Scientist: The target is a bacterial polymerase nucleotidyl transferase domain-containing protein, with the sequence: MNIDDIINFIKNNKKILKEQYGVVKIGIFGSFVKNNIKDDSDIDIVIEMDKESKTLHNFLELKRYLEKNLQREVDLGIESNLKQAVKKEIKSEIIYAY

The starting nanobody, numbered sequentially along its chain, is: QVQLQESGGGLVQPGGSLRLSCAASGSNFSRYAIGWYRQPPGKQREWVATIFSLGSTFYADSVKGRFAISRDNAKNTVYLQMNDLKPEDTAVYYCNALLRDGESWGQGTQVTVSS

Structure prediction before any mutation:
């Protein structure tokens, strides 16, 4: 699995992500973007969610949905909740899937 | 396996503040979601707050605006800042690491809010 496979999955499933989970923006960063992929590498994903969808239950269900469909562990974060230092570090490497 | 140790509990008057700590030992702390739960006297354990690996936070309605969860991955520690404490916040507080195959729990720290 490579970054193109992840992007294609996201593009093919945008309706579900929006309608079931309230996802309005989604991007990939970390090892899959940097071509430093190991057998146990997590997929690092950053999203933005509708305010009404920002619940623990929805966030966990989205994480599980992504992990099931990508057959790999997902490290999920909400972009607006990232600390400024972290956001600055990853901003130049995020690939948004639209 | 991750091992968790809570600290910072105690006796406090209504309106007071406490900060609980959850120190983790073991590998990969930075990848775990850490939650706080509490068990009031004679009641079932209830969820309080959760912080995810990238810093996203969620709170139970009963503590929103009064409690703040944060993490320091360099110290392998999660904090629960509890402000404006009320008698109903009296409980044993537990931290929990959400694992892919289950959960890991600490031993608990007692918080008592009493005049």
């Amino acid at each position: 699995m490579n970054i193109d496979d992840i992007i294609n999955f996201i593009k093919n499933n945008k309706k579900i992500l929006k309608e079931q989970y309230g996802v309005v923006k989604i991007g990939i960063f970390g090892s899959f973007v940097k071509n430093n992929i190991k057998d146990d590498s997590d997929i690092d994903i950053v999203i933005e969610m509708d305010k009404e969808s920002k619940t623990l239950h929805n966030f966990l269900e989205l994480k599980r949905y992504l992990e099931k469909n990508l057959q790999r562990e997902v490290d999920l974060g909400i972009e607006s909740n990232l600390k400024q230092a972290v956001k600055k570090e990853i901003k130049s490497e995020i690939i948004y899937a639209y | 396996q991750v091992q968790l140790q809570e600290s910072g509990g105690g006796l406090v008057q209504p309106g007071g503040s406490l900060r609980l700590s959850c120190a983790a030992s073991g590998s990969n702390f930075s990848r775990y979601a850490i939650g706080w739960y509490r068990q009031p006297p004679g009641k079932q354990r209830e969820w309080v707050a959760t912080i995810f690996s990238l810093g996203s936070t969620f709170y139970a309605d009963s503590v929103k605006g009064r409690f703040a969860i944060s993490r320091d991955n360099a110290k392998n520690t999660v904090y629960l800042q509890m402000n404006d404490l009320k008698p109903e916040d009296t409980a044993v507080y537990y931290c929990n690491a959400l694992l892919r195959d289950g959960e890991s729990w600490g031993q608990g720290t007692q918080v008592t809010v009493s005049s």

Colleague: Every structure and every effect on binding here is computed rather than measured.

Scientist: The binder's F58, in CDR2, rests against the target's T55, L56 and F59. Does F58R strengthen or weaken the complex?

Colleague: It is predicted to weaken it greatly, and no reliable pose emerges. A flexible, charged arginine probably cannot replace an aromatic ring on this largely hydrophobic patch. F58 stays.

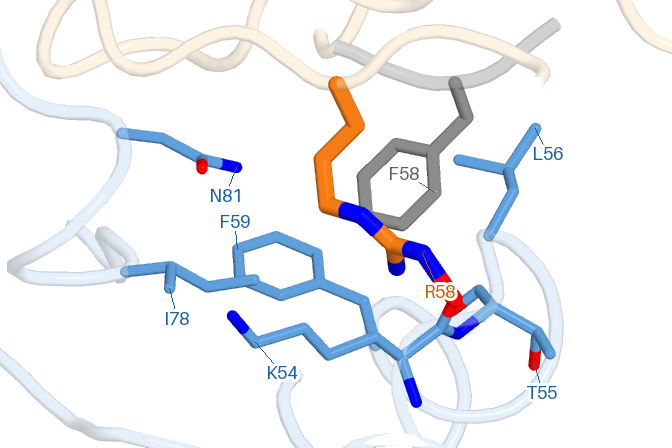
F58R near target T55, L56 and F59, with the old side chain gray, the new one orange and target residues blue. Each close-up shows one of several predicted models, with close polar atoms joined by dashes; a bond that most other predictions lack is treated as absent in the text.

Scientist: The binder's L54, also in CDR2, lies against target F29, D75, L76 and G77. Would an L54M mutant lose grip?

Colleague: No, its predicted grip stays about the same. Methionine keeps those contacts and also reaches target L82, but one hydrophobic side chain seems to serve as well as the other. L54 stays.

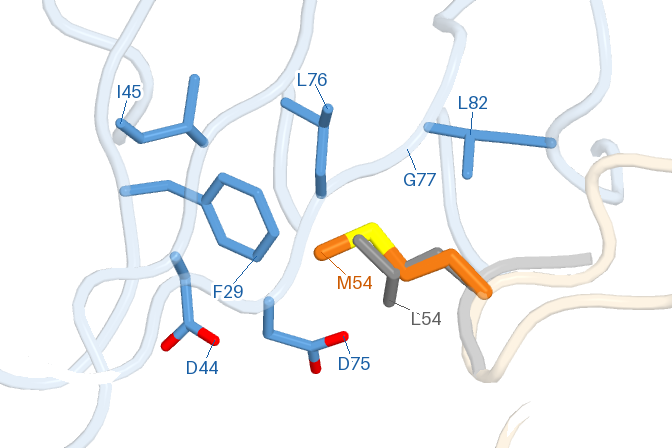
L54M among target F29, D75, L76, G77 and L82.

Scientist: Next door, the binder's G55 only grazes target N81. Does G55F reduce the binder's hold?

Colleague: No, the modelled hold becomes firmer, and this mutant becomes the best design so far. The phenylalanine makes no consistent contact with the target, so the contacts don't explain the gain.

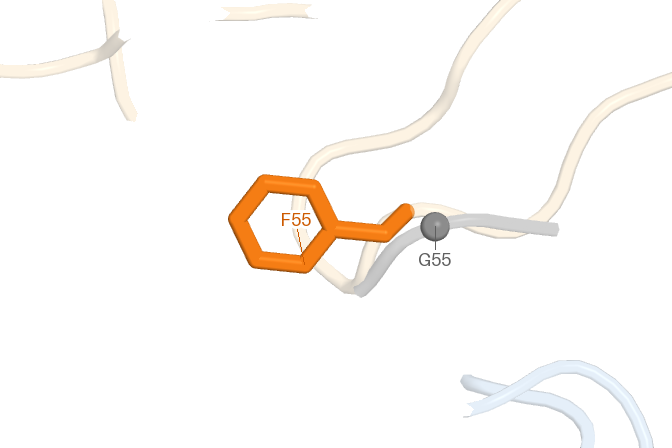
G55F, with no target residue close enough to be drawn.

Scientist: The binder's S56, in CDR2, touches target F59 and hydrogen-bonds to the backbone of I78. Does S56D help or hurt?

Colleague: It helps in the prediction, and is carried forward. Aspartate keeps both interactions, fits against target G77 and I78, and adds a hydrogen bond to N81. Its two oxygens probably let it engage the strand backbone and that asparagine together.

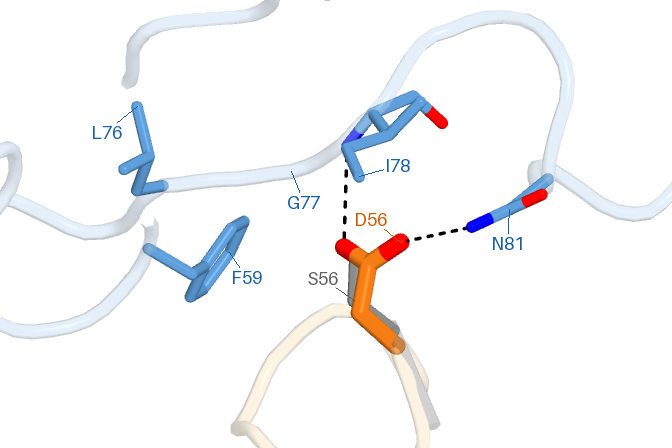
S56D beside target F59, G77, I78 and N81.

Scientist: Back to the binder's F58, on target T55, L56 and F59. Would F58L bind more weakly or more strongly than the best design so far?

Colleague: Far more weakly, by prediction, with no trustworthy pose. Leucine is hydrophobic too, so the patch seems to need the broad, flat surface of a ring. F58 stays.

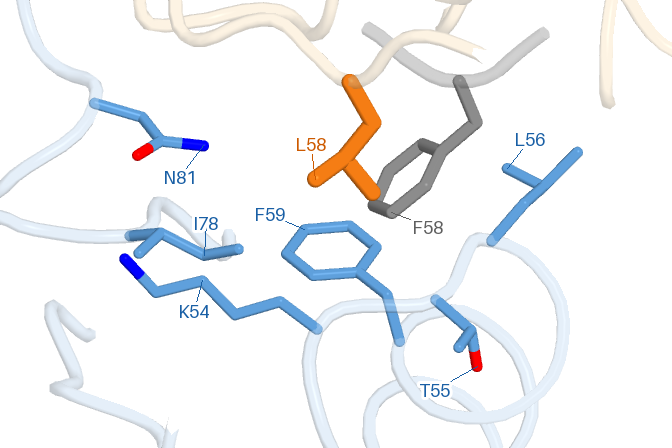
F58L near target T55, L56 and F59.

Scientist: In CDR3, the binder's L99 has no lasting contact with the target. Does L99R strengthen or weaken the complex?

Colleague: It strengthens the modelled complex, and is kept. Arginine forms salt bridges with target D42 and E73 and lies against E73. The binder's neighbouring R100 also gains contacts with target E67 and Q71 and a backbone hydrogen bond to E73. A long, positive side chain probably draws CDR3 onto these acidic loops.

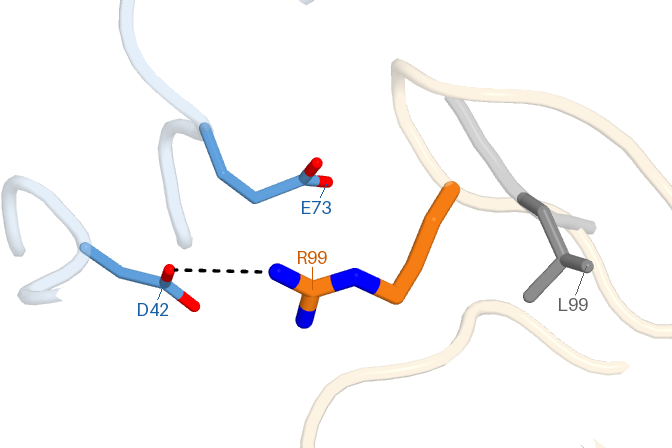
L99R with target D42 and E73.

Scientist: The next mutant combines A33V in CDR1, T50I and L54Y in CDR2, and L98Y in CDR3. Beforehand, A33 has no stable contact, T50 touches target L56, L54 lies on target F29 and D75 to G77, and L98 brushes target L60 and R64. Would it lose grip?

Colleague: No, its grip is expected to tighten, and all four mutations are carried forward. V33 meets target K63, I50 still touches target L56, and Y98 hydrogen-bonds to target R64. Y54 trades target L76 for L82 and hydrogen-bonds to D44, while the binder's S53 loses its hydrogen bond to target D75. Fuller packing and new polar bonds may both contribute, but no single mutation can take the credit.

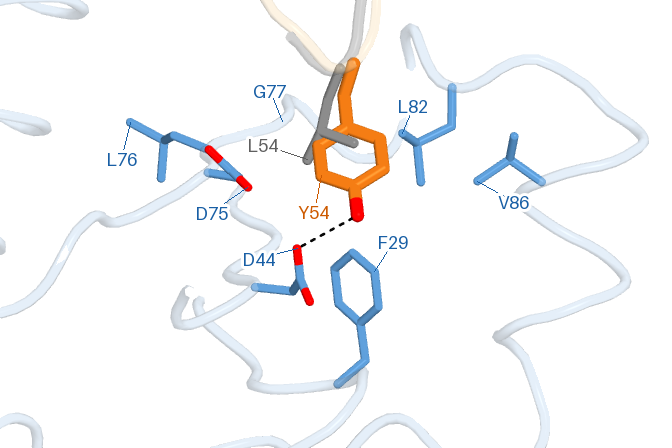
L54Y among target F29, D44, D75, G77 and L82.

Scientist: The binder's Y54 now touches target F29, D75, G77 and L82, and bonds to D44. Does Y54R reduce the hold?

Colleague: Yes, the predicted hold is reduced, so Y54 stays. Arginine forms salt bridges with target D44 and D75, and the binder's S53 regains its bond to D75. On the target, L76 contact returns but L82 contact goes. The salt bridges may not repay the cost of stripping water from a charge in this partly hydrophobic site.

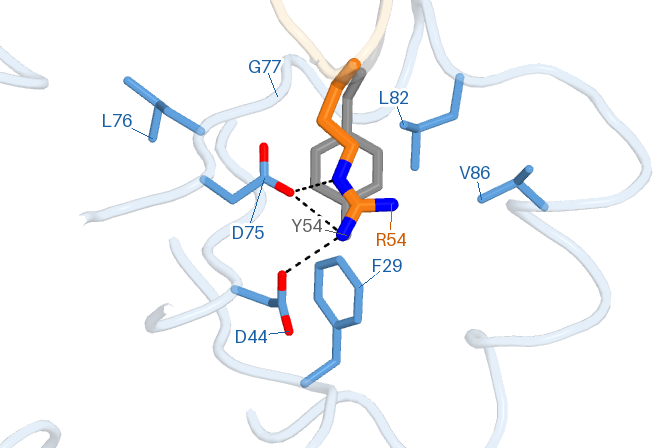
Y54R among target F29, D44, D75, L76 and L82.

Scientist: The binder's R100 runs along target E67, Q71, R72 and E73, with a backbone hydrogen bond to E73. Does R100D help or hurt?

Colleague: It hurts badly in the prediction. The backbone bond survives, but of that packing only target E67 remains, although the binder's Y54 picks up target L76. Aspartate is probably too short to cover this stretch, and it puts a negative charge close to target E73. R100 stays.

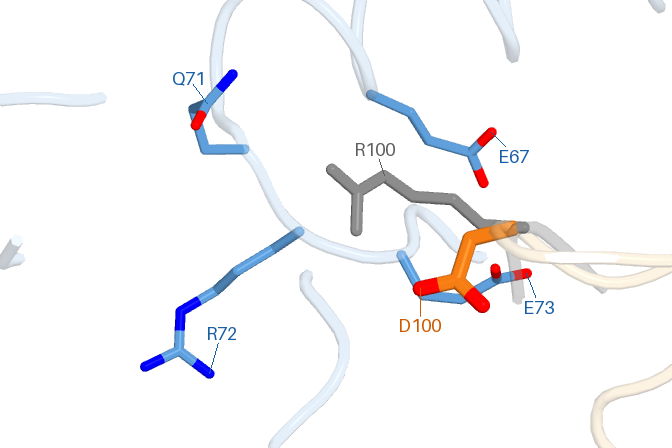
R100D beside target E67, Q71, R72 and E73.

Scientist: The binder's F52, in CDR2, sits against the target's helical L56, F59, L60 and K63. Would F52Y bind more weakly or more strongly?

Colleague: Much more weakly, the prediction says, and it yields no dependable pose. Tyrosine adds only a hydroxyl, which suggests a snug, nonpolar site with neither room nor a partner for one. F52 stays.

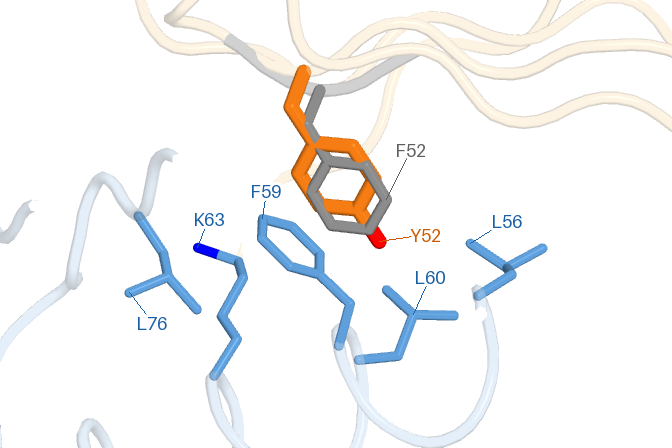
F52Y near target L56, F59, L60 and K63.

Scientist: The binder's D56 touches target F59 and I78, and hydrogen-bonds to N81 and the I78 backbone. Does D56N strengthen or weaken the complex?

Colleague: It weakens the computed complex. Asparagine keeps the packing and the backbone bond but loses the bond to target N81, and the binder's R100 slips off target R72. Like serine, it lacks aspartate's second accepting oxygen, which likely matters for reaching both partners. D56 stays.

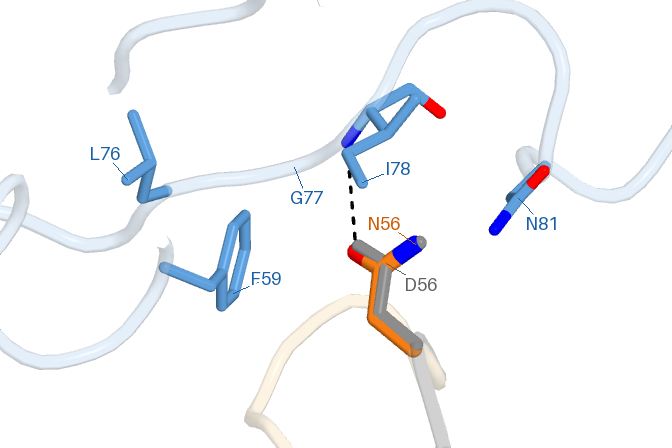
D56N beside target F59, I78 and N81.

Scientist: Take the binder's R100 again, along target E67 and Q71 to E73. Would an R100Y mutant lose grip?

Colleague: No, the expected grip is about equal. Tyrosine covers the same residues and keeps the backbone bond to target E73. Taken with the aspartate result, this suggests the position needs bulk without negative charge, while positive charge is optional. R100 stays.

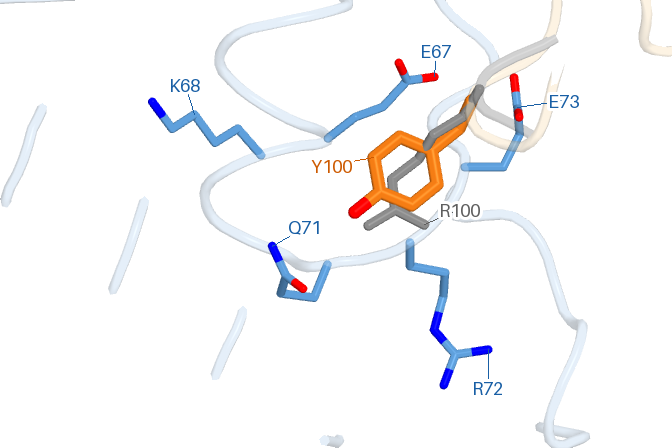
R100Y beside target E67, Q71, R72 and E73.

Scientist: In CDR1, the binder's R31 forms salt bridges with target D42, D44 and D75, and leans on D75. Does R31E reduce the hold?

Colleague: Yes, the predicted hold drops sharply, and no convincing pose remains. Glutamate facing this cluster of aspartates presumably turns attraction into repulsion. R31 stays.

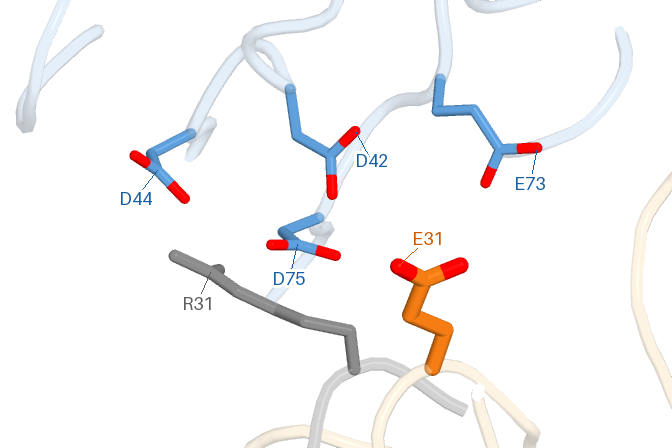
R31E near target D42, D44 and D75.

Scientist: What about the binder's F52 again, against target L56, F59, L60 and K63? Does F52L help or hurt?

Colleague: It is predicted to hurt a great deal. Leucine reaches only target F59. The binder's D56 also loses target F59 and its hydrogen bond to N81, now merely touching that asparagine. With leucine apparently too small and tyrosine too long or polar, the site seems closely matched to phenylalanine, which stays.

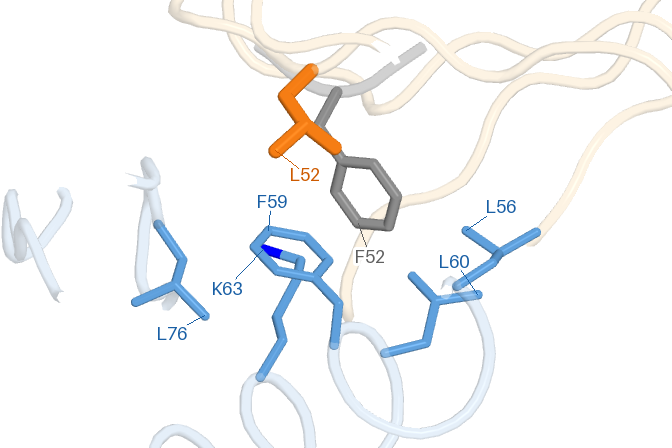
F52L near target L56, F59, L60 and K63.

Scientist: The binder's V33 rests on target K63. Would V33F bind more weakly or more strongly?

Colleague: Far more weakly, in the prediction. The ring hardly meets target K63, the binder's Y98 loses its bond to target R64, and the binder's R100 leaves target Q71 and R72. The extra bulk probably crowds CDR3 out of position. V33 stays.

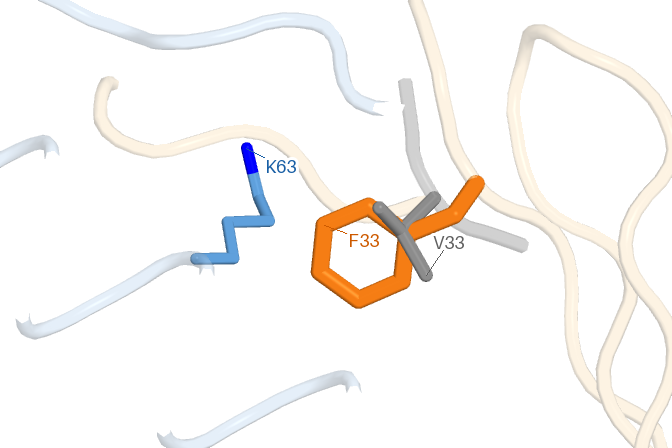
V33F beside target K63.

Scientist: In the best design so far, the binder's F55 touches target K83. Does reverting it with F55G strengthen or weaken the complex?

Colleague: Neither, as modelled, although glycine makes no regular contact. The earlier benefit of phenylalanine doesn't show in this background, so its contact with target K83 seems dispensable. F55 is retained.

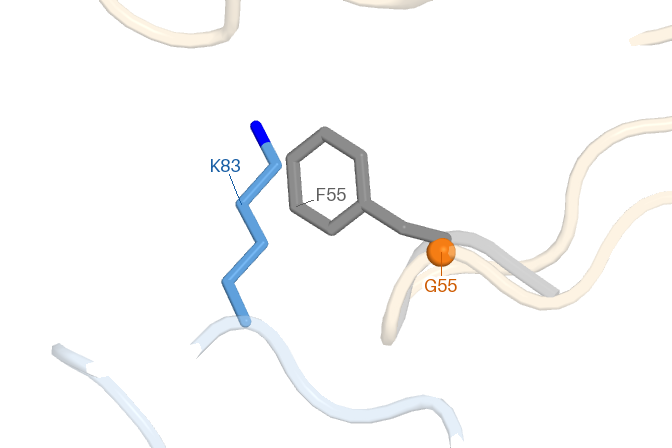
F55G near target K83.

Scientist: The binder's S53, in CDR2, now only skims target D75. Would an S53F mutant lose grip?

Colleague: Yes, its predicted grip loosens, even though the ring lies against target D75. Covering a carboxylate with a nonpolar group may shut out water without offering a hydrogen bond in return. S53 stays.

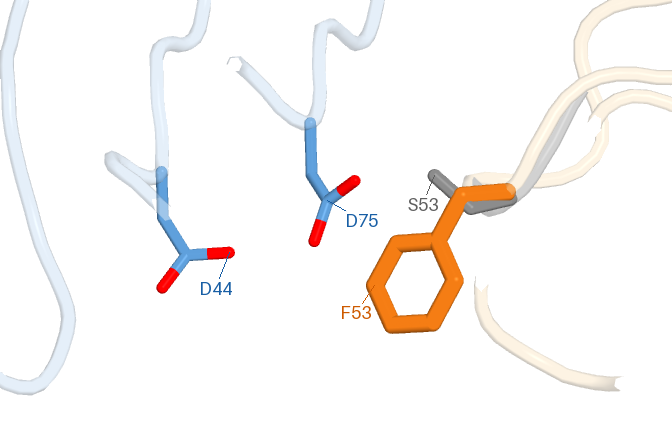
S53F beside target D44 and D75.

Scientist: Consider the binder's Y54 again, on target F29, D75, G77 and L82 and bonded to D44. Does Y54M reduce the hold?

Colleague: No, the computed hold is about the same, and Y54 stays. Methionine touches all those residues plus target L76, without the hydrogen bond, while the binder's F55 leaves target K83. Since methionine also matched leucine earlier, uncharged packing seems to matter more here than the bond to D44.

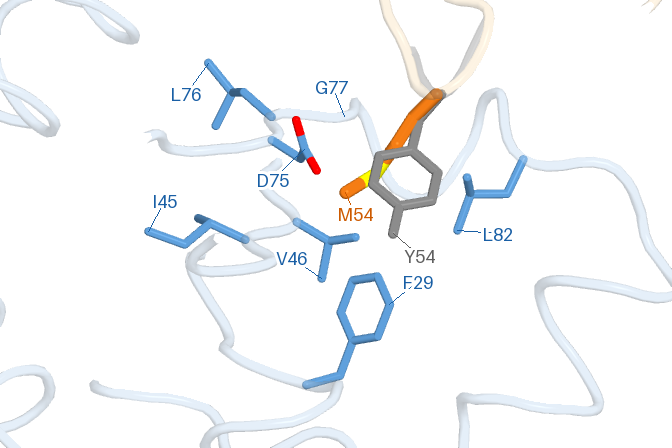
Y54M among target F29, D75, L76, G77 and L82.

Scientist: Another mutant combines V33T, Y54N, D56L and R99K. On the target, V33 touches K63, Y54 lies between F29 and L82 and bonds to D44, D56 bonds to I78 and N81, and R99 pairs with D42 and touches E73. Does the combination help or hurt?

Colleague: It hurts severely in the prediction, leaving no credible pose, so none of it is kept. Threonine and asparagine offer less nonpolar surface, leucine's side chain cannot hydrogen-bond, and lysine has less reach than arginine. Any of these could contribute, and their effects can't be separated.

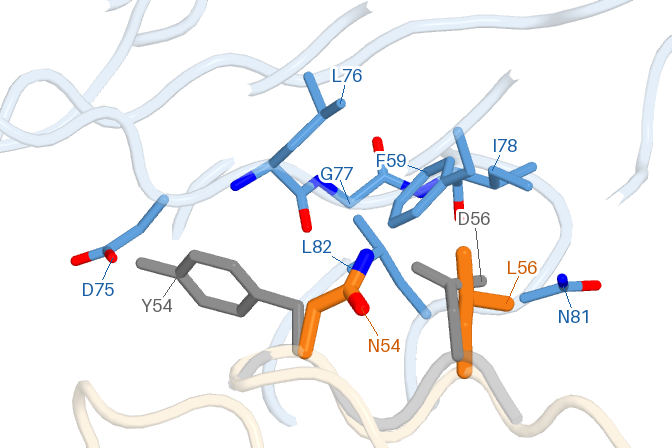
Y54N and D56L laid onto the earlier design's pose, near target F59, D75, I78, N81 and L82.

Scientist: Which design comes out best overall?

Colleague: The one carrying A33V, T50I, L54Y, G55F, S56D, L98Y and L99R. It is predicted to bind far better than the start, with a confidently modelled interface. Its sequence is: QVQLQESGGGLVQPGGSLRLSCAASGSNFSRYVIGWYRQPPGKQREWVAIIFSYFDTFYADSVKGRFAISRDNAKNTVYLQMNDLKPEDTAVYYCNAYRRDGESWGQGTQVTVSS

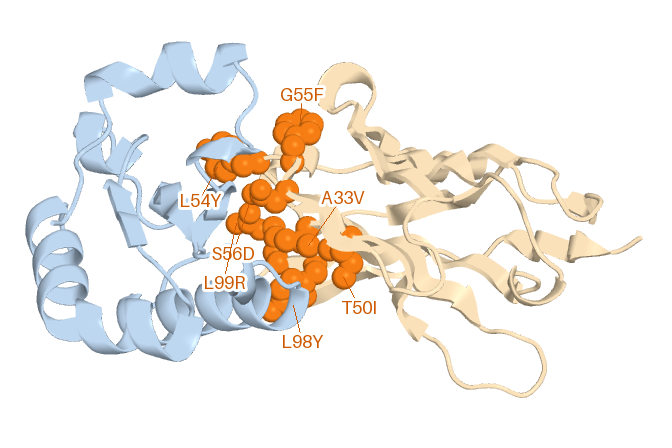
The whole final complex, with the target pale blue, the binder pale orange and side chains that differ from the start as orange spheres.

Scientist: So what does this target want from a binder?

Colleague: The predictions favor phenylalanines at binder positions 52 and 58, covering the hydrophobic helix face around target L56 and F59. The framework's W47 and CDR2's I50 also touch target L56, though neither is tested alone. Binder position 56 does best with aspartate, bonding to the target's I78 backbone and N81, and position 54 suits a sizeable uncharged residue such as tyrosine or methionine.

Facing the target's acidic D42, D44, E73 and D75, the predictions favor arginines at binder positions 31 and 99. Position 100 takes a large side chain, arginine or tyrosine. Compact valine fits at 33, the tyrosine at 98 offers a bond to target R64, and 55 appears permissive.

On the binder, they argue against negative charge at 31 or 100, bulky rings at 33 or 53, arginine at 54 despite its salt bridges, and even conservative replacements for F52 and F58.